The target was the bacterial UPF0102 protein FL622_14805, possibly represented here by a single domain. Its site comprised a helix, a neighbouring strand and nearby loops, one of them near the C-terminus.

Target sequence: MTEARQSLGRWGEEVAARYLERRGLRVLHRNLRTPVGEIDILAREGKTLVFVEVKTRRSLAFGSPQEAVGPTKQRQILRAAQWHLSGAAPRTTVRFDVVAILAGPGEPVIEHIVNAFGLD

Starting nanobody sequence: EVQLVESGGGLVQPGGSLRLSCAASGFAVSAAHLAWYRQAPGKGRELVAGIFTDGDTYYADSVKGRFTISRDNAKNTLYLQMNSLRPEDTAVYYCAAIIRDSVGGEIILHWGQGTLVTVSS

The predicted pose of the binder on its target:
């Protein structure tokens, strides 16, 4: 007897990846680990390399998903992106997105925040 | 037009030091996320060190304690001080910048042309 169990975070990442593919992005990596940080999802939209942070919650009681990516996490993502870009072509366009997922009894509610943070 | 021009490479003996410079034009170095990369013969390009817009720095484990990234905003120049050089540091060193394009607000990766560092007896 095998029970398939998936943590909320792993489920949320899969939901986000499928959502992004339905929106026309090509998912290149999931759970990309680098020596200097992690990227939840790396995707491509046209010529743009999109670094995606996935936030999954069961309740809005803990604030909005947009507010959950604070300065420390943004720096970690930027370091990991810089490490990954070692192989990128000149003039590669980059973008940093957040996919926020609210889990519930029915279909998950998905909010995709394009350009959620930058270099500021 | 964004340009990055590296200089300061050369031949040095093991244990020696070099300082690399990267002259930037077309943007202020204080407005960019800057980094040094290197590419050894037959290998892929790897990150060496980076500096955020606020001046905070980070390093690859292989160079921590030996290399220092810095910038001079008045000269619009990025530096890499390389001390205690080893033969495995032999590579072409590239300056890179991630900056927001003034048109449309896109964030774009720019590379310099590279400067060769050779560490050998």
């Amino acid at each position: 007897m095998t029970e398939a169990r998936q943590s909320l975070g792993r489920w949320g990442e899969e939901v986000a990846a499928r959502y992004l593919e339905r929106r026309g992005l090509r998912v290149l990596h999931r759970n990309l680990r680098t020596p200097v940080g992690e990227i939840d999802i790396l995707a491509r939209e046209g010529k743009t390399l999109v670094f995606v942070e996935v936030k999954t919650r069961r309740s809005l009681a803990f604030g909005s998903p947009q507010e959950a990516v604070g300065p420390t996490k943004q720096r970690q993502i930027l370091r990991a992106a810089q490490w990954h870009l070692s192989g990128a072509a000149p003039r590669t366009t980059v973008r940093f997105d957040v996919v926020a997922i609210l889990a519930g009894p029915g279909e998950p509610v998905i909010e995709h925040i394009v350009n959620a943070f930058g270099l500021d | 037009e964004v340009q990055l021009v590296e200089s300061g490479g050369g031949l040095v003996q093991p244990g020696g030091s070099l300082r690399l410079s990267c002259a930037a034009s077309g943007f202020a170095v204080s407005a960019a996320h800057l980094a040094w990369y290197r590419q050894a013969p037959g290998k892929g390009r790897e990150l060496v060190a980076g500096i955020f817009t606020d001046g905070d720095t980070y390093y690859a484990d292989s160079v921590k304690g030996r290399f220092t990234i810095s910038r001079d905003n008045a000269k619009n120049t990025l530096y890499l001080q390389m001390n205690s050089l080893r033969p495995e540091d032999t590579a072409v060193y590239y300056c890179a910048a991630i900056i927001r394009d003034s048109v449309g607000g896109e964030i774009i990766l720019h590379w310099g042309q590279g400067t060769l560092v050779t560490v050998s007896s």

All structures and binding outcomes described here were computed, not measured. Residues were numbered sequentially along each chain, without an antibody numbering scheme.

In the starting model, the nanobody's CDR2 and framework lay against the target helix from R75 to S86, while CDR3 ran alongside the target strand from R91 to V94. Each round made one replacement in the template, meaning the best design so far.

Round 1 made H110->D in CDR3, where the histidine only grazed target R91. Predicted affinity was essentially unchanged, and the template was kept. The aspartate formed a salt bridge with R91, but binder I108 lost its contact with that arginine, so the two changes may have cancelled.

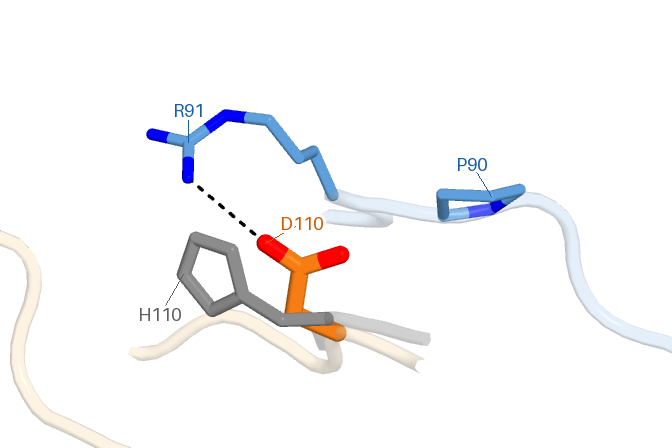
H110->D beside target P90 and R91, with the old side chain in gray, the new one in orange and target residues in blue. Here and below, any dashes link polar atoms that lie close in one sampled model; the text follows the consensus of the predictions, so the two can differ.

Round 2 introduced I99->V at a CDR3 position in marginal contact with target L119. The variant outperformed the template by a wide margin in silico and took its place. Valine made equally little contact with L119, so the contacts did not explain the gain. An effect on the loop's conformation was one possibility.

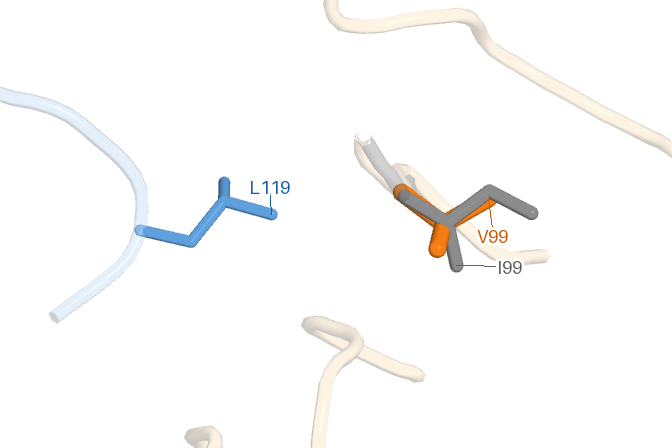
I99->V beside target L119.

In round 3, I107->S altered a CDR3 residue that rested against target V94, F96 and L119 and shared a backbone hydrogen bond with V94. The replacement was predicted to destabilize the complex and was discarded. Serine kept the backbone bond but lost the packing, probably being too small and polar for this hydrophobic patch.

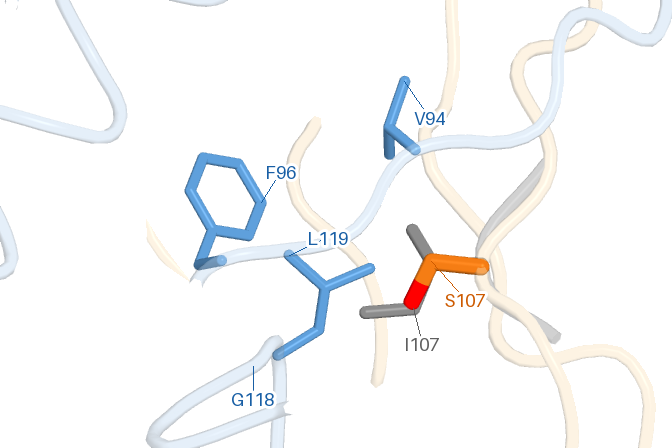
I107->S with target V94, F96, G118 and L119.

Round 4 returned to the histidine at the edge of target R91 with H110->Q. Predicted affinity fell sharply, and histidine stayed. Glutamine only brushed target P90 and R91, binder I108 lost its contact with R91, and binder H33 gained packing and a hydrogen bond with target Q82. The I108 contact had also disappeared in round 1 without penalty, so these changes left the fall unexplained.

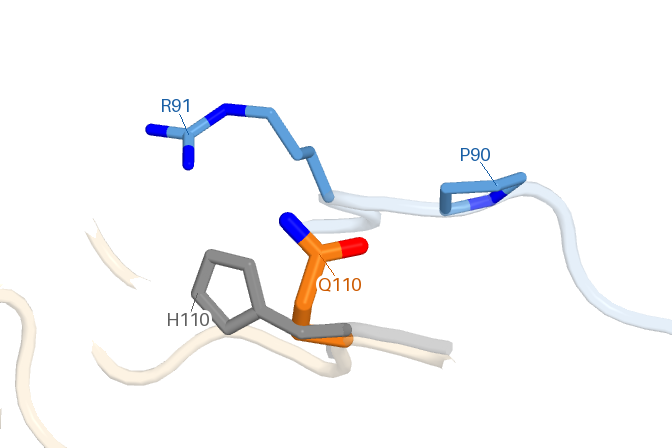
H110->Q near target P90 and R91.

Round 5 tested D54->Y in CDR2, where the aspartate formed a salt bridge with target R75. The predicted effect was neutral, leaving the template as it was. Tyrosine lay against R75 and hydrogen-bonded to it, which plausibly compensated for the lost charge pair.

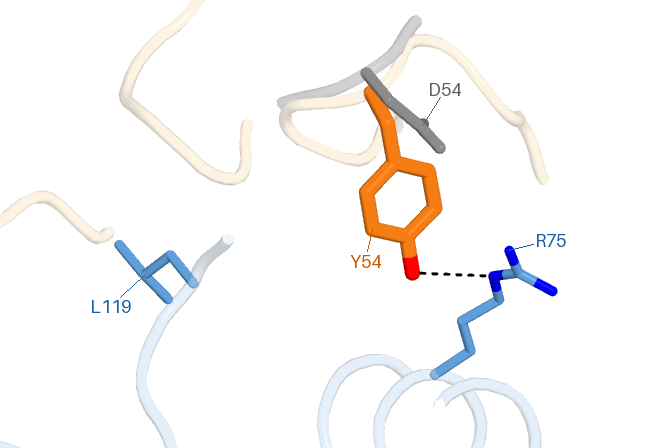
D54->Y with target R75 and L119.

In round 6, I107->M replaced the isoleucine that covered target V94, F96 and L119. This was predicted to stabilize the complex and was carried forward. Methionine preserved those contacts and the backbone bond, and also reached target G118. Binder H33 gained a hydrogen bond to the G118 backbone, although binder K64 came near the like-charged target R79. Taken with the serine result, this suggested that the patch suited a long, flexible, nonpolar side chain.

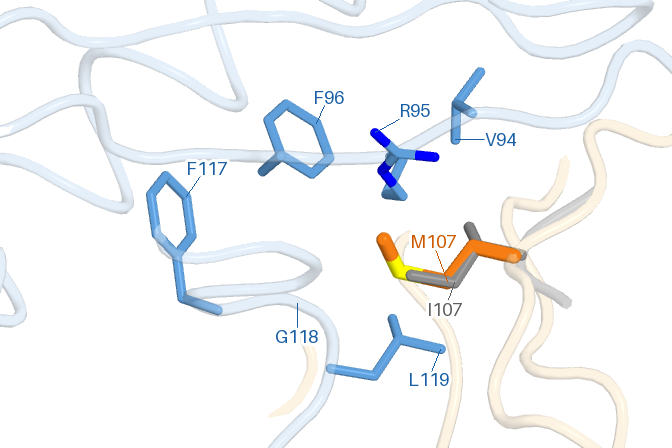
I107->M among target V94, R95, F96, F117, G118 and L119.

Round 7 made F52->L in CDR2, where the ring leaned on R75 and L78 of the target helix. Predicted affinity rose, and the variant became the template. Leucine touched the same two residues, but the surrounding contacts shifted. Binder D56 switched its salt bridge from target R75 to R79, while binder Y58 and the backbone of binder L34 engaged target Q82. Target R79 lost a hydrogen bond to the binder's Y59 backbone and was no longer close to binder K64. The smaller side chain may have let this face settle better against the helix.

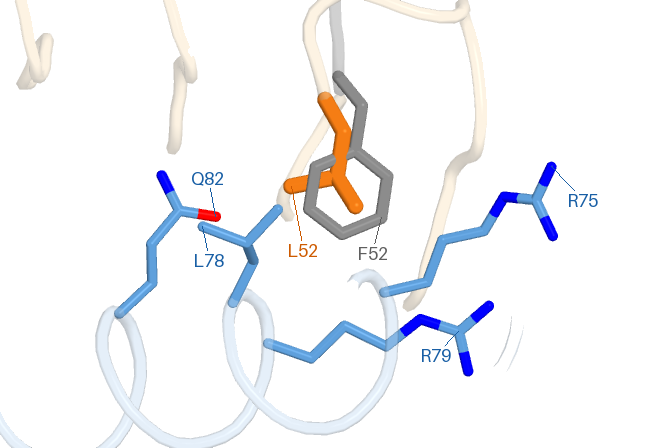
F52->L facing target R75, L78, R79 and Q82.

Round 8 examined Y58->F, at a CDR2 tyrosine that contacted target R79 and Q82 and hydrogen-bonded to the latter. The replacement was predicted to be harmless but was not adopted. Phenylalanine kept both packing contacts and added target V36, suggesting that the hydrogen bond was dispensable.

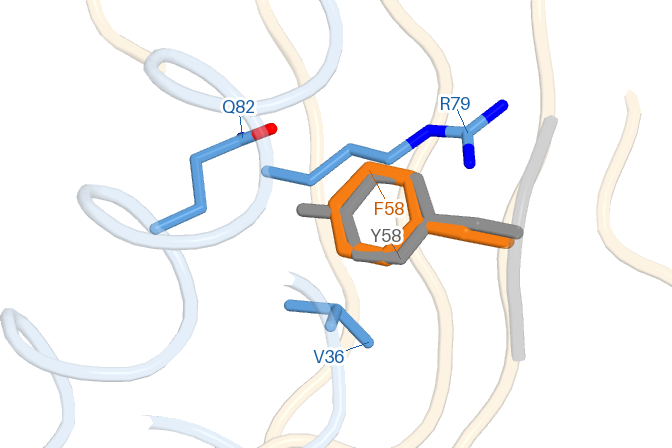
Y58->F with target V36, R79 and Q82.

In round 9, Y58->D removed the same ring from its place against target R79 and Q82. The variant performed on a par with the template in silico, and tyrosine remained. Aspartate retained only the R79 contact, so the ring itself also seemed to contribute little.

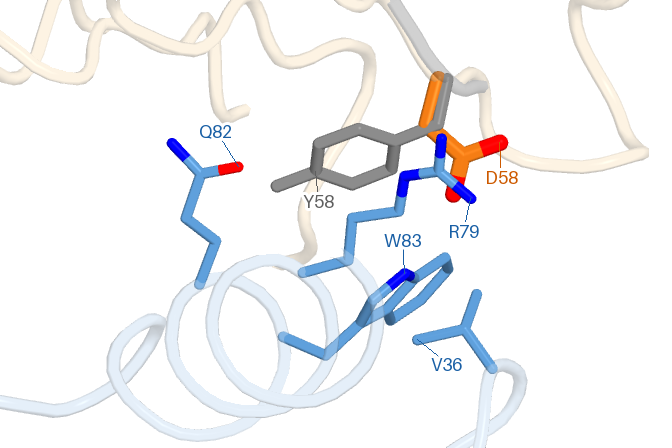
Y58->D with target V36, R79, Q82 and W83.

Round 10 introduced L52->D, placing a charge where leucine met target R75 and L78. The predicted effect was strongly negative, and leucine was retained. Aspartate gave up both contacts for a salt bridge with target R79, and binder E106 paired with target R95. However, binder H33 lost its bond to target G118, and binder L34 and L47 lost contacts with target Q82. The new charge pairs apparently could not substitute for nonpolar packing on the helix.

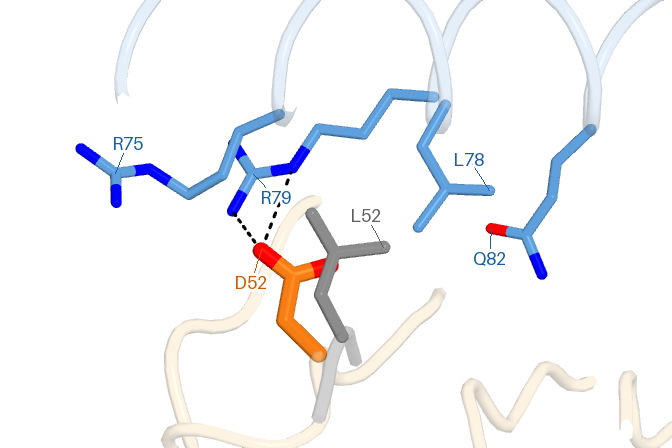
L52->D facing target R75, L78, R79 and Q82.

Round 11 made H33->N in CDR1, where histidine touched target L78 and L119 and hydrogen-bonded to the backbone of target G118. Predicted affinity held steady, and the template stood. Asparagine kept only the L119 contact, implying that the other two were not essential.

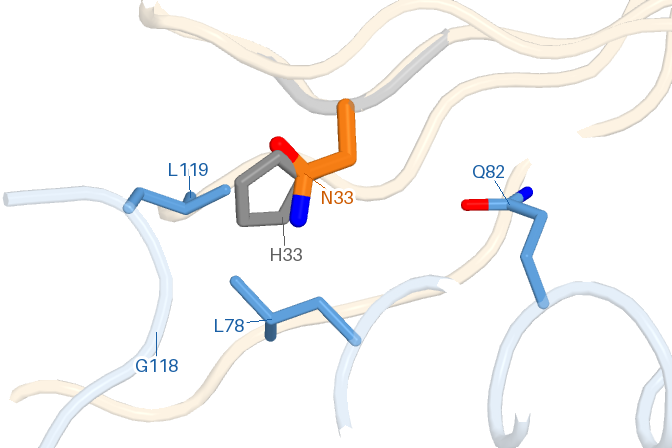
H33->N with target L78, Q82, G118 and L119.

In round 12, G105->Y added a large ring at a CDR3 glycine that scarcely reached target N115. It was predicted to be neither helpful nor harmful and was not kept. Tyrosine remained just as peripheral, which probably explained the tolerance. Elsewhere, binder R100 gained a salt bridge with target D120 and binder L109 gained packing against target T92, without evident benefit.

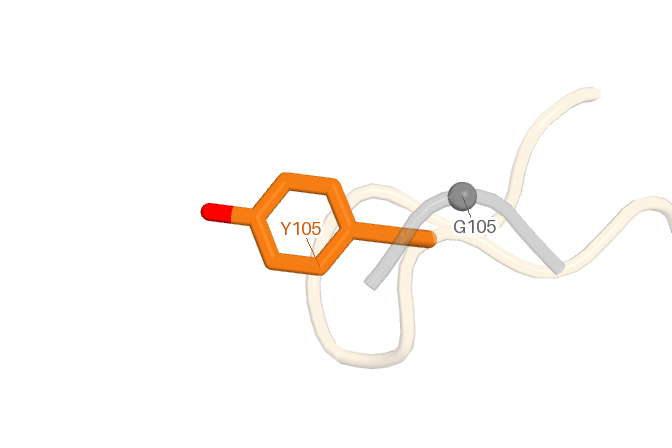
G105->Y, with no target residue close enough to be drawn.

Round 13 tested D56->N at a CDR2 aspartate that lay against target R75 and formed a salt bridge with target R79. The predicted effect was negligible, so aspartate stayed. Asparagine still touched R75 and hydrogen-bonded to R79, suggesting that a neutral polar partner sufficed.

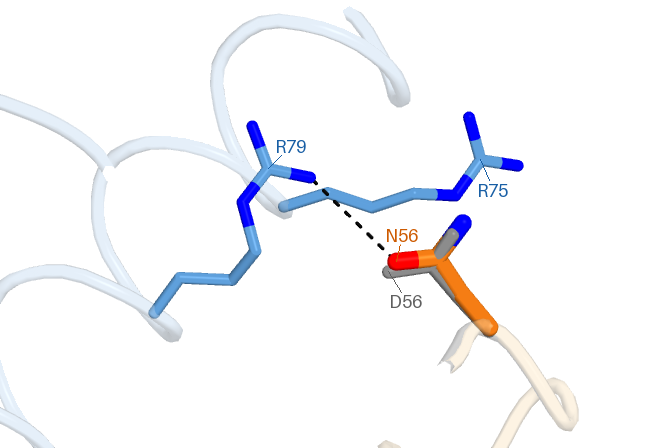
D56->N beside target R75 and R79.

Round 14 brought A35->T to CDR1, where alanine made only faint contact with target Q82. The variant roughly matched the template in silico and did not displace it. Threonine hydrogen-bonded to Q82 while the backbone of binder L34 ceased to, perhaps an even exchange.

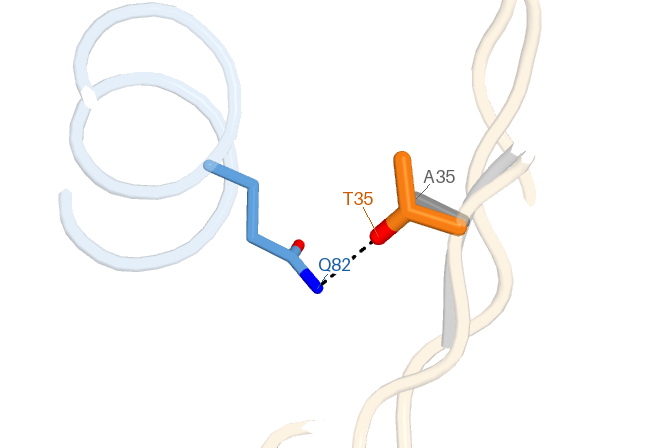
A35->T beside target Q82.

In round 15, L109->D changed a CDR3 leucine that nestled against target L85 and formed backbone hydrogen bonds with target R91 and T92. The replacement was predicted to be very harmful and was rejected. Aspartate found no lasting partner on the target, binder L34 and L47 lost contacts with target Q82, and binder R45 lost its backbone bond to target S86. The leucine probably anchored the strand pairing and thereby helped position the rest of the nanobody.

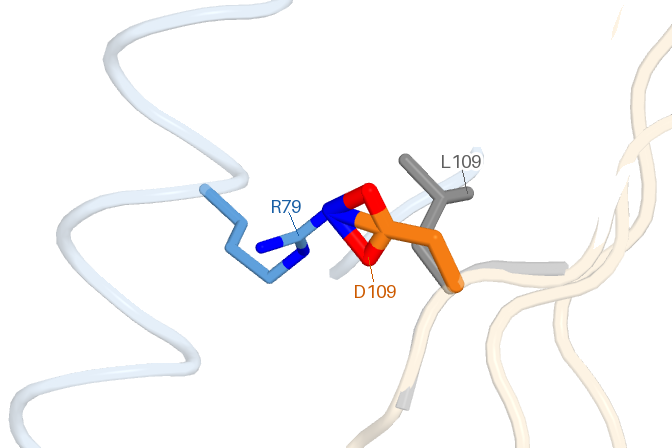
L109->D with target R79, shown with the old binder laid onto the new pose.

Round 16 made D54->G, removing the side chain that paired with target R75. Predicted affinity hardly moved, and the template was unchanged. Glycine made no consistent target contact. Together with the tyrosine result, this suggested that the salt bridge had contributed little and needed no compensation.

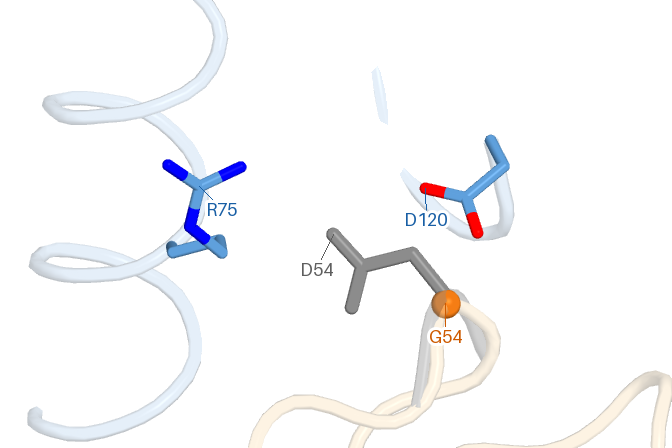
D54->G with target R75 and D120.

Round 17 tried G105->H at the glycine on the fringe of target N115. The complex was predicted to be about as stable as before, and glycine was retained. Like tyrosine, histidine only skimmed N115, consistent with a position outside the core of the interface.

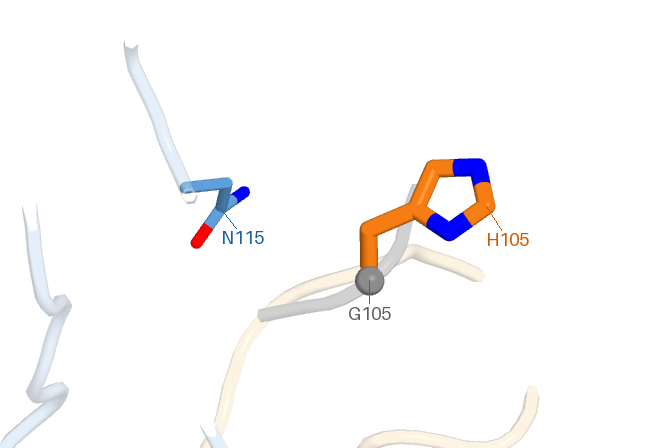
G105->H near target N115.

The best design overall was the template from round 7, which carried I99->V, I107->M and F52->L. It far outperformed the starting nanobody in silico, and its interface was modelled with confidence.

Final nanobody sequence: EVQLVESGGGLVQPGGSLRLSCAASGFAVSAAHLAWYRQAPGKGRELVAGILTDGDTYYADSVKGRFTISRDNAKNTLYLQMNSLRPEDTAVYYCAAIVRDSVGGEMILHWGQGTLVTVSS

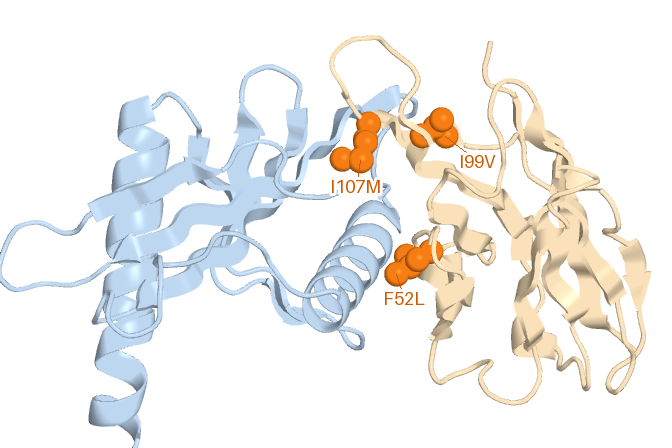
The whole final complex, with the target in pale blue, the binder in pale orange and the side chains that differ from the start as orange spheres.

The predictions favored a binder that paired its CDR3 backbone with the target strand and supplied nonpolar side chains at three positions. These were methionine at 107 against target V94, F96, G118 and L119, leucine at 109 against target L85, and leucine at 52 against target R75 and L78. Valine was strongly preferred to isoleucine at binder position 99, for reasons the contacts did not reveal. Framework residues Y37, R45, L47 and W111 also contacted the target helix, although their importance was not tested.

Binder positions 33, 35, 54, 56, 58 and 105 tolerated the replacements tried without gaining from them. The choices to avoid, according to the predictions, were aspartate at 52 or 109, serine at 107 and glutamine at 110. Although the site was rich in arginine, predicted affinity appeared to depend more on well-fitted hydrophobic side chains than on additional salt bridges.